The starting design was a nanobody modelled against the bacterial L factor.

Target sequence: MLKNALATLAQAQEESLGDNKPADDLLNLEGLDRDMAFKLAARGVCTLEDLADQGIDDLADIEGLTDEKAGELIMAARNICWFGDEA

Starting nanobody: QVQLVESGGGLVQPGGSLRLSCAASGSTGHIFIMGWYRQAPGEQRESVASMYSNGNTDYADSVKGRFTISRDNAKNTVALQMNSLKPEDTAVYYCHALVLLRRANEDYWGQGTQVTVSS

Predicted structure:
Amino acid sequence: MLKNALATLAQAQEESLGDNKPADDLLNLEGLDRDMAFKLAARGVCTLEDLADQGIDDLADIEGLTDEKAGELIMAARNICWFGDEA
Amino acid sequence: QVQLVESGGGLVQPGGSLRLSCAASGSTGHIFIMGWYRQAPGEQRESVASMYSNGNTDYADSVKGRFTISRDNAKNTVALQMNSLKPEDTAVYYCHALVLLRRANEDYWGQGTQVTVSS
Repeated sequence: MLKNALATLAQAQEESLGDNKPADDLLNLEGLDRDMAFKLAARGVCTLEDLADQGIDDLADIEGLTDEKAGELIMAARNICWFGDEA
Repeated sequence: QVQLVESGGGLVQPGGSLRLSCAASGSTGHIFIMGWYRQAPGEQRESVASMYSNGNTDYADSVKGRFTISRDNAKNTVALQMNSLKPEDTAVYYCHALVLLRRANEDYWGQGTQVTVSS
């Protein structure tokens, strides 16, 4: 009885976290450290395209992420995803 | 919802100086770029100087060494110091802000201020 309850709780915790992992394209973004990539993924921002879709307001409550850095990351993602490196 | 208010335009002789100022109000914490564009009659609007949120700057080749963009962090203002002015600098100068909204880049423009360089 207790053993099954603990296993169920552990499985629920894993399922709650299992879909929120950063994709390779997000992990490879220049200027984004790994710890921050996981924080973004925990909020459902898992891919580079997900990041490109965010506005600065959408990321304002993430600990350790300033508005200045959020803007840099969003715009870097948009340059790749929306504009195809038009530089 | 960003409002931009320019000031400092006018008439000046060649070789003179002017300082433009732009104050931003509203949701200013979301501004990624602030800067200056200009448009002369019959020409396309062109970028003059830009200030990124991280402090990096960029200038049009035609103004490098003569114009300087600066920022007052306490007042959400940018200024454009224009030295060694030439008749070809005559234009309406617009303050510009780029805001990164969800799924959109939003451009905000001031009303424009006339700069005339003439004898």

Residues are numbered sequentially along each chain, without an antibody numbering scheme. All structures and outcomes described here are model-based predictions, and none has been tested experimentally.

The nanobody sat on a largely helical, acidic surface. Its CDR3 loop made backbone hydrogen bonds to target Asp53, Ile56 and Arg78, while binder Leu100 and Phe32 (CDR1) covered a patch around target Gly71 and Met75. Polar residues in CDR1 and CDR2 met target Asp57, Glu68 and Glu72. Each variant was compared with the baseline, the best design up to that point.

## Variant 1: F32W + R103Q

Binder Phe32 packed against target Gly71, Glu72 and Met75, and Arg103 in CDR3 formed a salt bridge and a backbone hydrogen bond with target Asp53. The pair of mutations was predicted to be harmful. Trp32 kept the same partners and Gln103 kept the backbone bond, but the salt bridge disappeared. The lost charge or the bulkier ring could have been responsible.

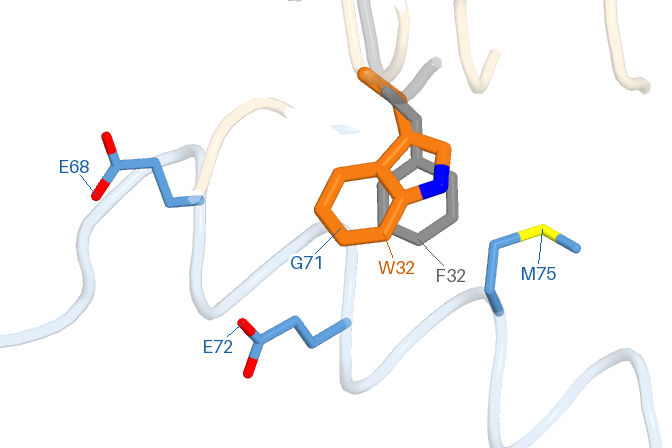
F32W beside target Glu68, Gly71, Glu72 and Met75, with the old side chain gray, the new one orange and target residues blue. These views use one predicted model apiece and draw its polar contacts as dashes; only those that persist from model to model count as bonds in the text.

## Variant 2: L100Y + N105D

Binder Leu100 lay against target Ile56, Gly71, Ile74 and Met75, while Asn105, also in CDR3, touched Met75 and hydrogen-bonded to Arg78. This variant was expected to be a much weaker binder. It had no reliable binding pose. Tyrosine may have been too large for the leucine's hydrophobic site, although the aspartate could also have contributed.

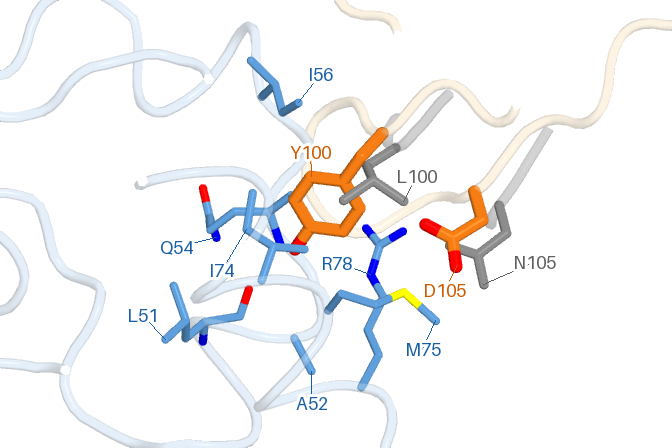
L100Y + N105D overlaid on the baseline pose, near target Ile56, Ile74, Met75 and Arg78.

## Variant 3: N54R + L100F

Binder Asn54 in CDR2 hydrogen-bonded to target Glu72, and Leu100 occupied the hydrophobic patch. Together, the mutations were predicted to destabilize the complex severely. The model could not place the nanobody with confidence. A second aromatic residue at position 100 again suggested crowding, though the long arginine may also have fitted poorly.

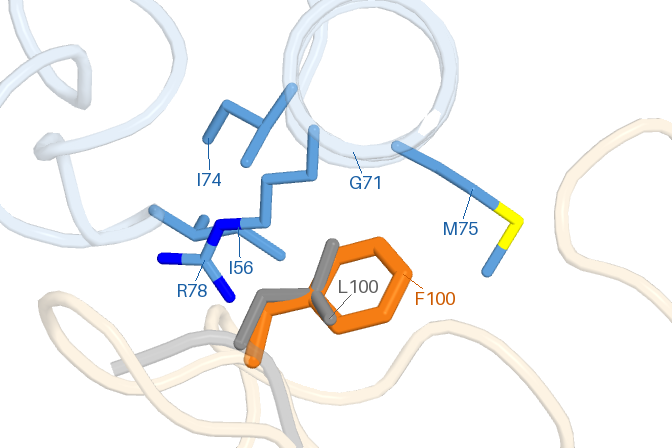
L100F among target Ile56, Gly71, Ile74, Met75 and Arg78.

## Variant 4: G29A + F32L

Binder Gly29 in CDR1 only grazed target Asp67, whereas Phe32 spanned Gly71, Glu72 and Met75. Weaker binding was predicted. Ala29 made no lasting contact, Leu32 reached only Gly71, and binder Asn54 lost its hydrogen bond to Glu72. Leucine probably covered the helix less well than a flat ring.

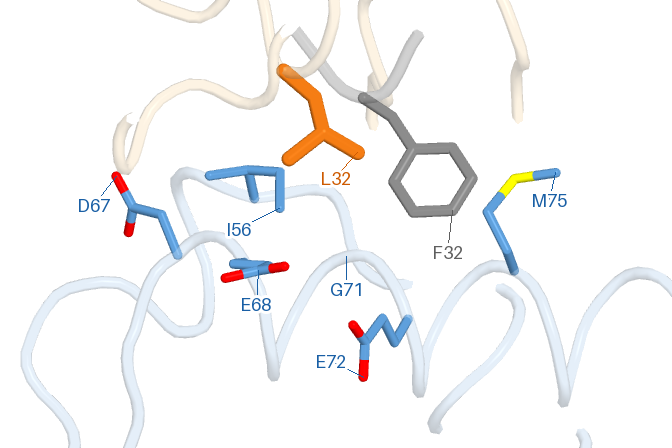
F32L near target Gly71, Glu72 and Met75.

## Variant 5: F32N + N105I

These mutations replaced binder Phe32 and Asn105, which both touched target Met75, with Asn105 also bonding to Arg78. They were predicted to be very harmful. No dependable pose emerged. Asparagine offers little nonpolar surface and the isoleucine side chain cannot hydrogen-bond, so each may have been mismatched to its site.

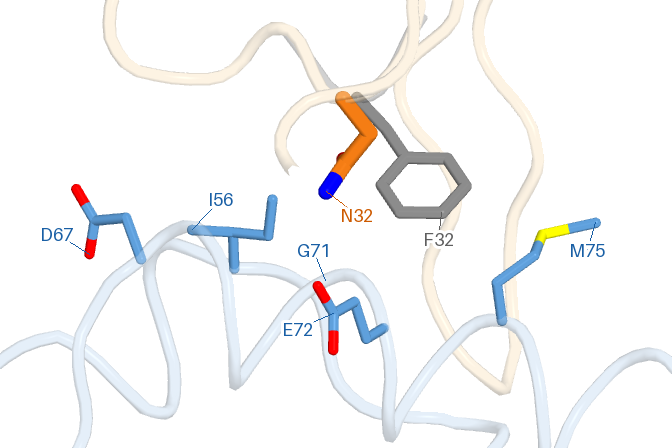
F32N superimposed on the baseline pose, beside target Gly71, Glu72 and Met75.

## Variant 6: F32Y + N54D

Binder Phe32 and Asn54 both contacted target Glu72, the latter through a hydrogen bond. The combination was predicted to be harmless, with no clear gain. Tyr32 preserved the packing on Gly71, Glu72 and Met75, suggesting that a similar ring was tolerated. Asp54 put a negative charge near Glu72 in place of the hydrogen bond, and the contacts did not explain why this carried no net cost.

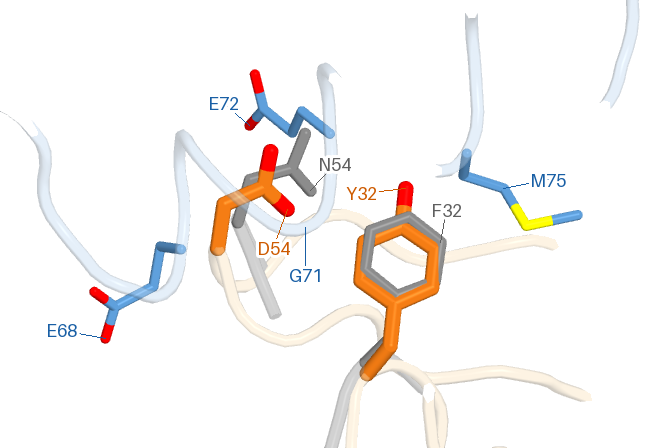
F32Y + N54D beside target Glu68, Gly71, Glu72 and Met75.

## Variant 7: S53R + N54R

In CDR2, binder Ser53 rested on target Glu68 and Asn54 bonded to Glu72. The double mutant was predicted to bind far more weakly. Its position on the target was uncertain. Although arginine complements glutamate in charge, two long, adjacent cations may have crowded the site or repelled each other.

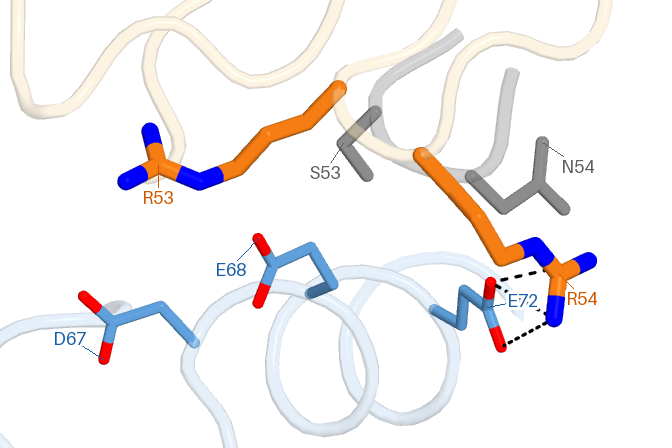
S53R + N54R near target Asp67, Glu68 and Glu72.

## Variant 8: L100Y + R102S

Binder Leu100 packed into the patch around target Ile56 and Ile74, while Arg102 brushed Asp53, Gln54, Gly55, Asp58 and Arg78. Strong destabilization of the complex was predicted. As with both earlier aromatic replacements of Leu100, no convincing pose was found. This pointed to a size or shape limit, although position 100 was never mutated alone.

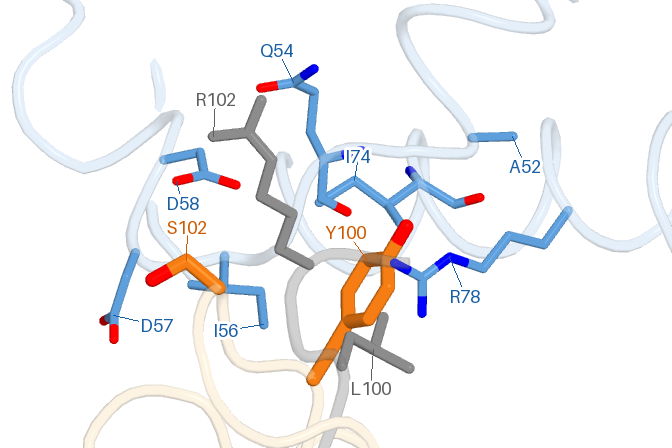
L100Y + R102S overlaid on the baseline pose, near target Gln54, Ile56, Asp58, Ile74 and Arg78.

## Variant 9: G29R + F32A

Binder Gly29 lay at the edge of target Asp67, and Phe32 covered Gly71, Glu72 and Met75. A much weaker binder was expected from this pair. The model settled on no clear arrangement. Removing the ring probably left the patch uncovered, and any attraction of Arg29 to nearby acids apparently did not compensate.

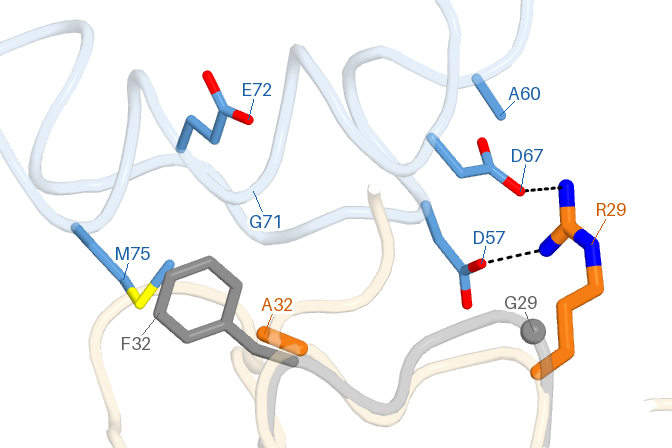
G29R + F32A near target Asp57, Asp67, Gly71, Glu72 and Met75.

## Variant 10: S53K + L101T

Binder Ser53 touched target Glu68, and Leu101 in CDR3 bonded to Arg78 through its backbone. The mutations were predicted to weaken binding. Lys53 packed against Asp67 and Glu68 without forming a salt bridge, and Thr101 retained the backbone bond. The contacts offered no clear reason for the decline.

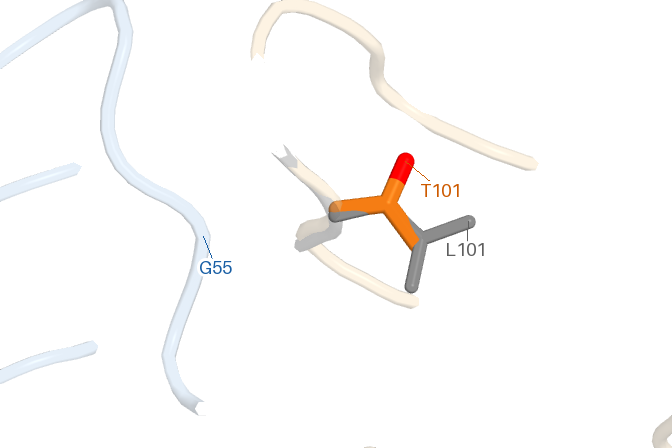
L101T beside target Gly55.

## Variant 11: G29N + Y52K

Binder Gly29 had only a marginal contact with target Asp67, and Tyr52 in CDR2 had no persistent one. This pair was predicted to be helpful and became the baseline. Asn29 lightly touched Ile56, Asp57 and Asp67, while Lys52 made no stable contact. An amide near the acids, or added positive charge facing an acidic target, may have helped, but the two effects could not be separated.

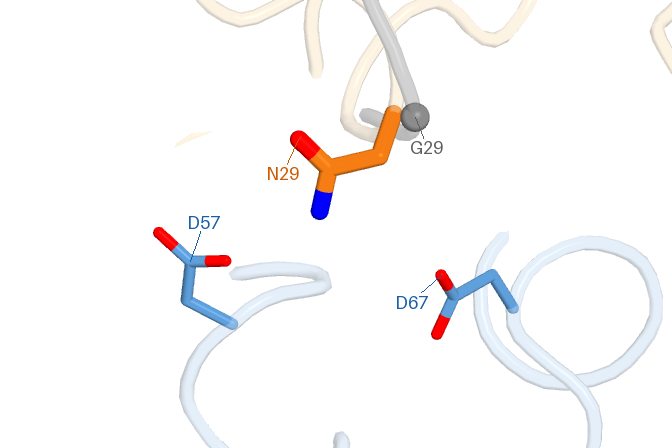
G29N near target Asp57 and Asp67.

## Variant 12: H30Y + L101V

Binder His30 in CDR1 packed against and hydrogen-bonded to target Asp57, and the Leu101 backbone bonded to Arg78. The variant was predicted to bind more tightly, and both mutations were carried forward. Tyr30 lay instead against Ile56, Asp67 and Glu68, and Val101 kept the backbone bond. Binder Asn54 gained contact with Glu68, while Arg103 lost its salt bridge to Asp53. Broader packing by the tyrosine may have outweighed the lost polar interactions.

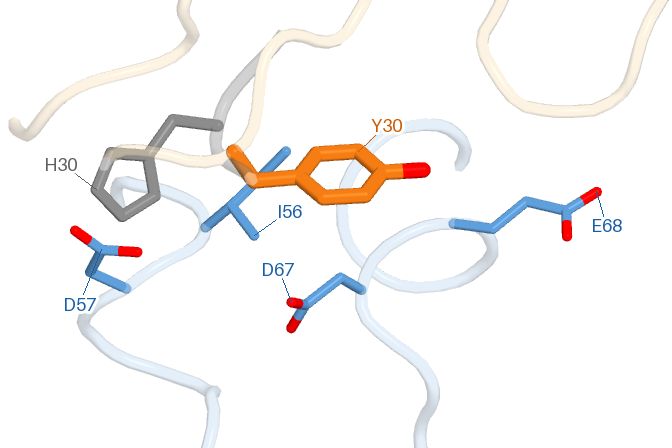
H30Y among target Ile56, Asp57, Asp67 and Glu68.

## Variant 13: I33T + V101L

Binder Ile33 in CDR1 had no regular contact with the target, and Val101 made the backbone bond to target Arg78. These mutations were predicted to destabilize the complex. Leu101 kept that bond and Thr33 stayed clear of the target, but binder Tyr30 traded its contacts with Asp67 and Glu68 for packing and a hydrogen bond at Asp57. Ile33 may have supported the shape of CDR1 from within.

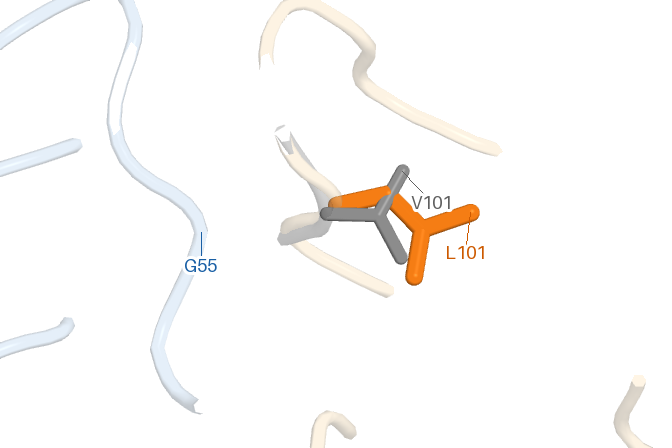
V101L next to target Gly55.

## Variant 14: V101L + N105T

Binder Val101 and Asn105 both hydrogen-bonded to target Arg78. Replacing them was predicted to be strongly harmful. Both bonds nevertheless persisted and binder Arg103 regained its salt bridge, while Tyr30 lost contact with Glu68. These small differences did not account for so large an effect.

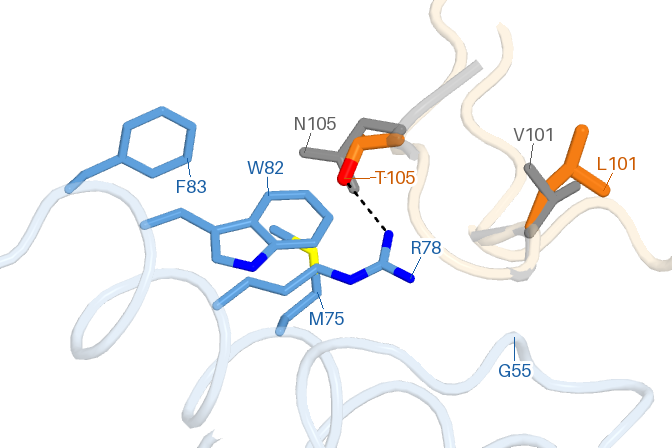
V101L + N105T near target Gly55, Met75, Arg78, Trp82 and Phe83.

## Variant 15: T28D + V101L

Binder Thr28 in CDR1 had no consistent target contact, and Val101 again supplied the backbone bond to target Arg78. Predicted binding was essentially unchanged, so the baseline was kept. Asp28 remained off the interface and Leu101 kept the bond. Binder Arg103 recovered its salt bridge, and Asn54 lost contact with Glu68. The result suggested that Leu101 was tolerated, making I33T and N105T the likelier causes of the two preceding declines.

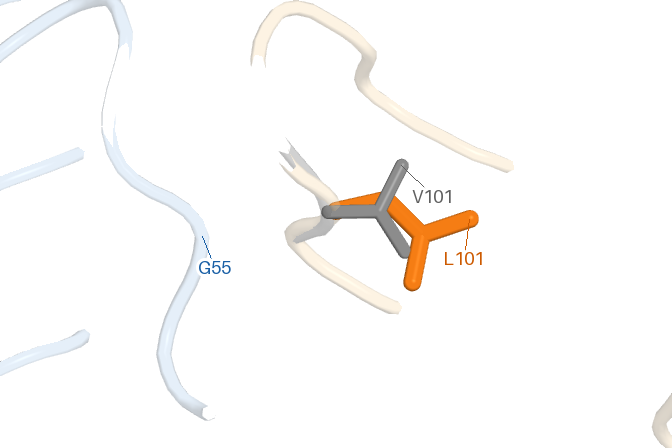
V101L alongside target Gly55.

## Variant 16: F32V + R103N

In this baseline, binder Phe32 touched target Ile56 as well as Gly71, Glu72 and Met75, and Arg103 packed against Asp53 and bonded to its backbone. The variant was expected to be a far weaker binder. It could not be positioned reliably. Valine was probably too small to replace the ring, and shortening Arg103 may have added to the loss.

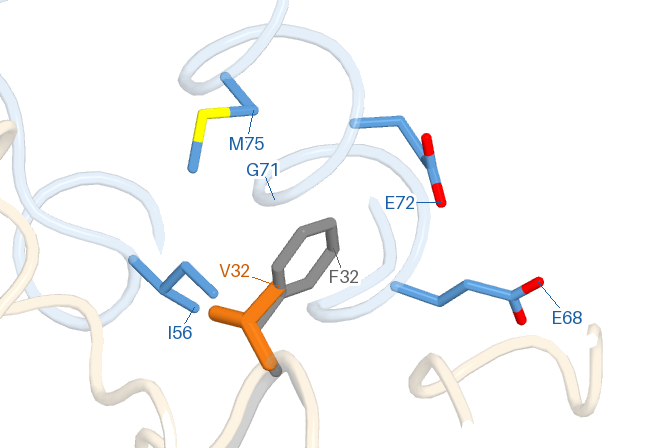
F32V superimposed on the baseline pose, near target Ile56, Gly71, Glu72 and Met75.

## Variant 17: Y30N + V101L

Binder Tyr30 lay against target Ile56, Asp67 and Glu68, and the Val101 backbone bonded to Arg78. The pair was predicted to stabilize the complex and became the baseline. Asn30 packed against Asp57 and hydrogen-bonded to both its side chain and its backbone, while Leu101 kept the Arg78 bond. Binder Ser53 regained contact with Glu68, Asn54 shifted its packing from Glu68 to Glu72, and the Arg103 salt bridge returned. Since V101L had accompanied no improvement elsewhere, the compact amide's fit to Asp57 was the likelier source of the gain.

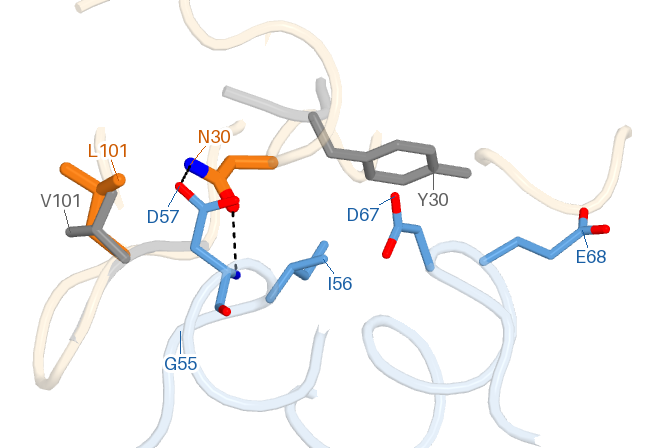
Y30N + V101L near target Gly55, Ile56, Asp57, Asp67 and Glu68.

## Variant 18: F32L + R103L

Binder Phe32 covered target Gly71, Glu72 and Met75, and Arg103 held Asp53 through packing, a backbone bond and a salt bridge. Much weaker binding was predicted for the two leucines. No trustworthy pose was obtained. Losing the ring and the charge together probably undermined two parts of the interface at once.

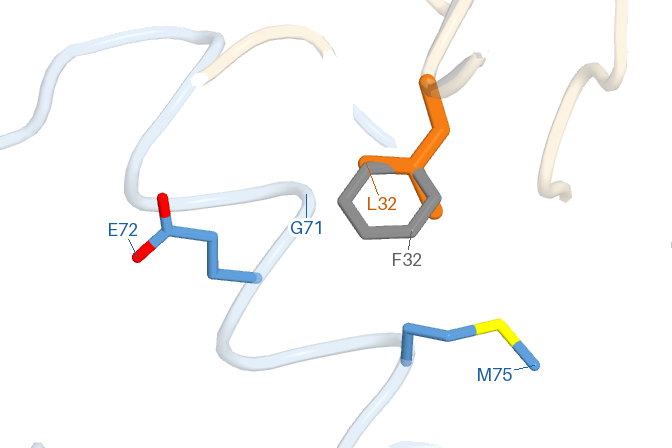
F32L overlaid on the baseline pose, beside target Gly71, Glu72 and Met75.

## The resulting design

Variant 17 was the best design overall. It differed from the start by G29N + H30N + Y52K and was predicted to bind much more tightly. Its confidently modelled interface kept the original CDR3 and Phe32 contacts, with binder Asn29 and Asn30 both hydrogen-bonding to target Asp57.

Final sequence: QVQLVESGGGLVQPGGSLRLSCAASGSTNNIFIMGWYRQAPGEQRESVASMKSNGNTDYADSVKGRFTISRDNAKNTVALQMNSLKPEDTAVYYCHALVLLRRANEDYWGQGTQVTVSS

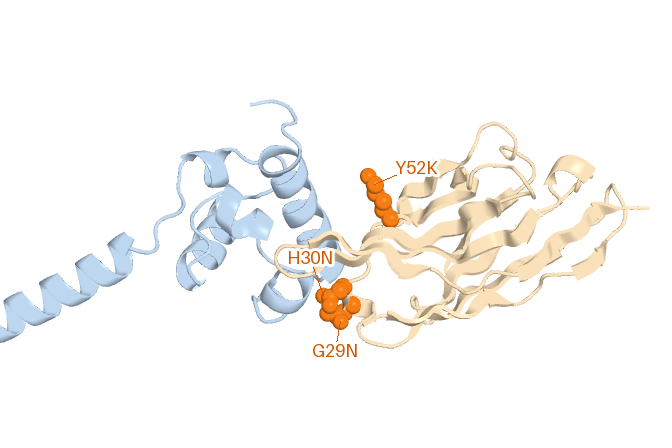
The final complex, with the target pale blue, the binder pale orange and side chains that differ from the start shown as orange spheres.

## What the predictions favored

Because mutations were always paired, these preferences are inferences. The predictions favored covering the patch formed by target Ile56, Gly71, Ile74 and Met75 with leucine at binder position 100 and phenylalanine, or possibly tyrosine, at 32. Every variant with an aromatic residue at 100 or a nonaromatic one at 32 fared worse.

Around this core, the favored design kept the CDR3 backbone bonds to target Asp53, Ile56 and Arg78, along with binder Asn105 and Arg103, although the latter's salt bridge was not essential. Position 101 acted mainly through its backbone and accepted leucine or valine. At the acidic rim, the predictions favored asparagines at binder positions 29 and 30 facing target Asp57, and short polar residues at 53 and 54 facing Glu68 and Glu72. Lysine at 52, away from direct contact, was part of an improvement. The predictions argued against long cations at 53 or 54, despite the nearby negative charge, and against making the supporting Ile33 polar.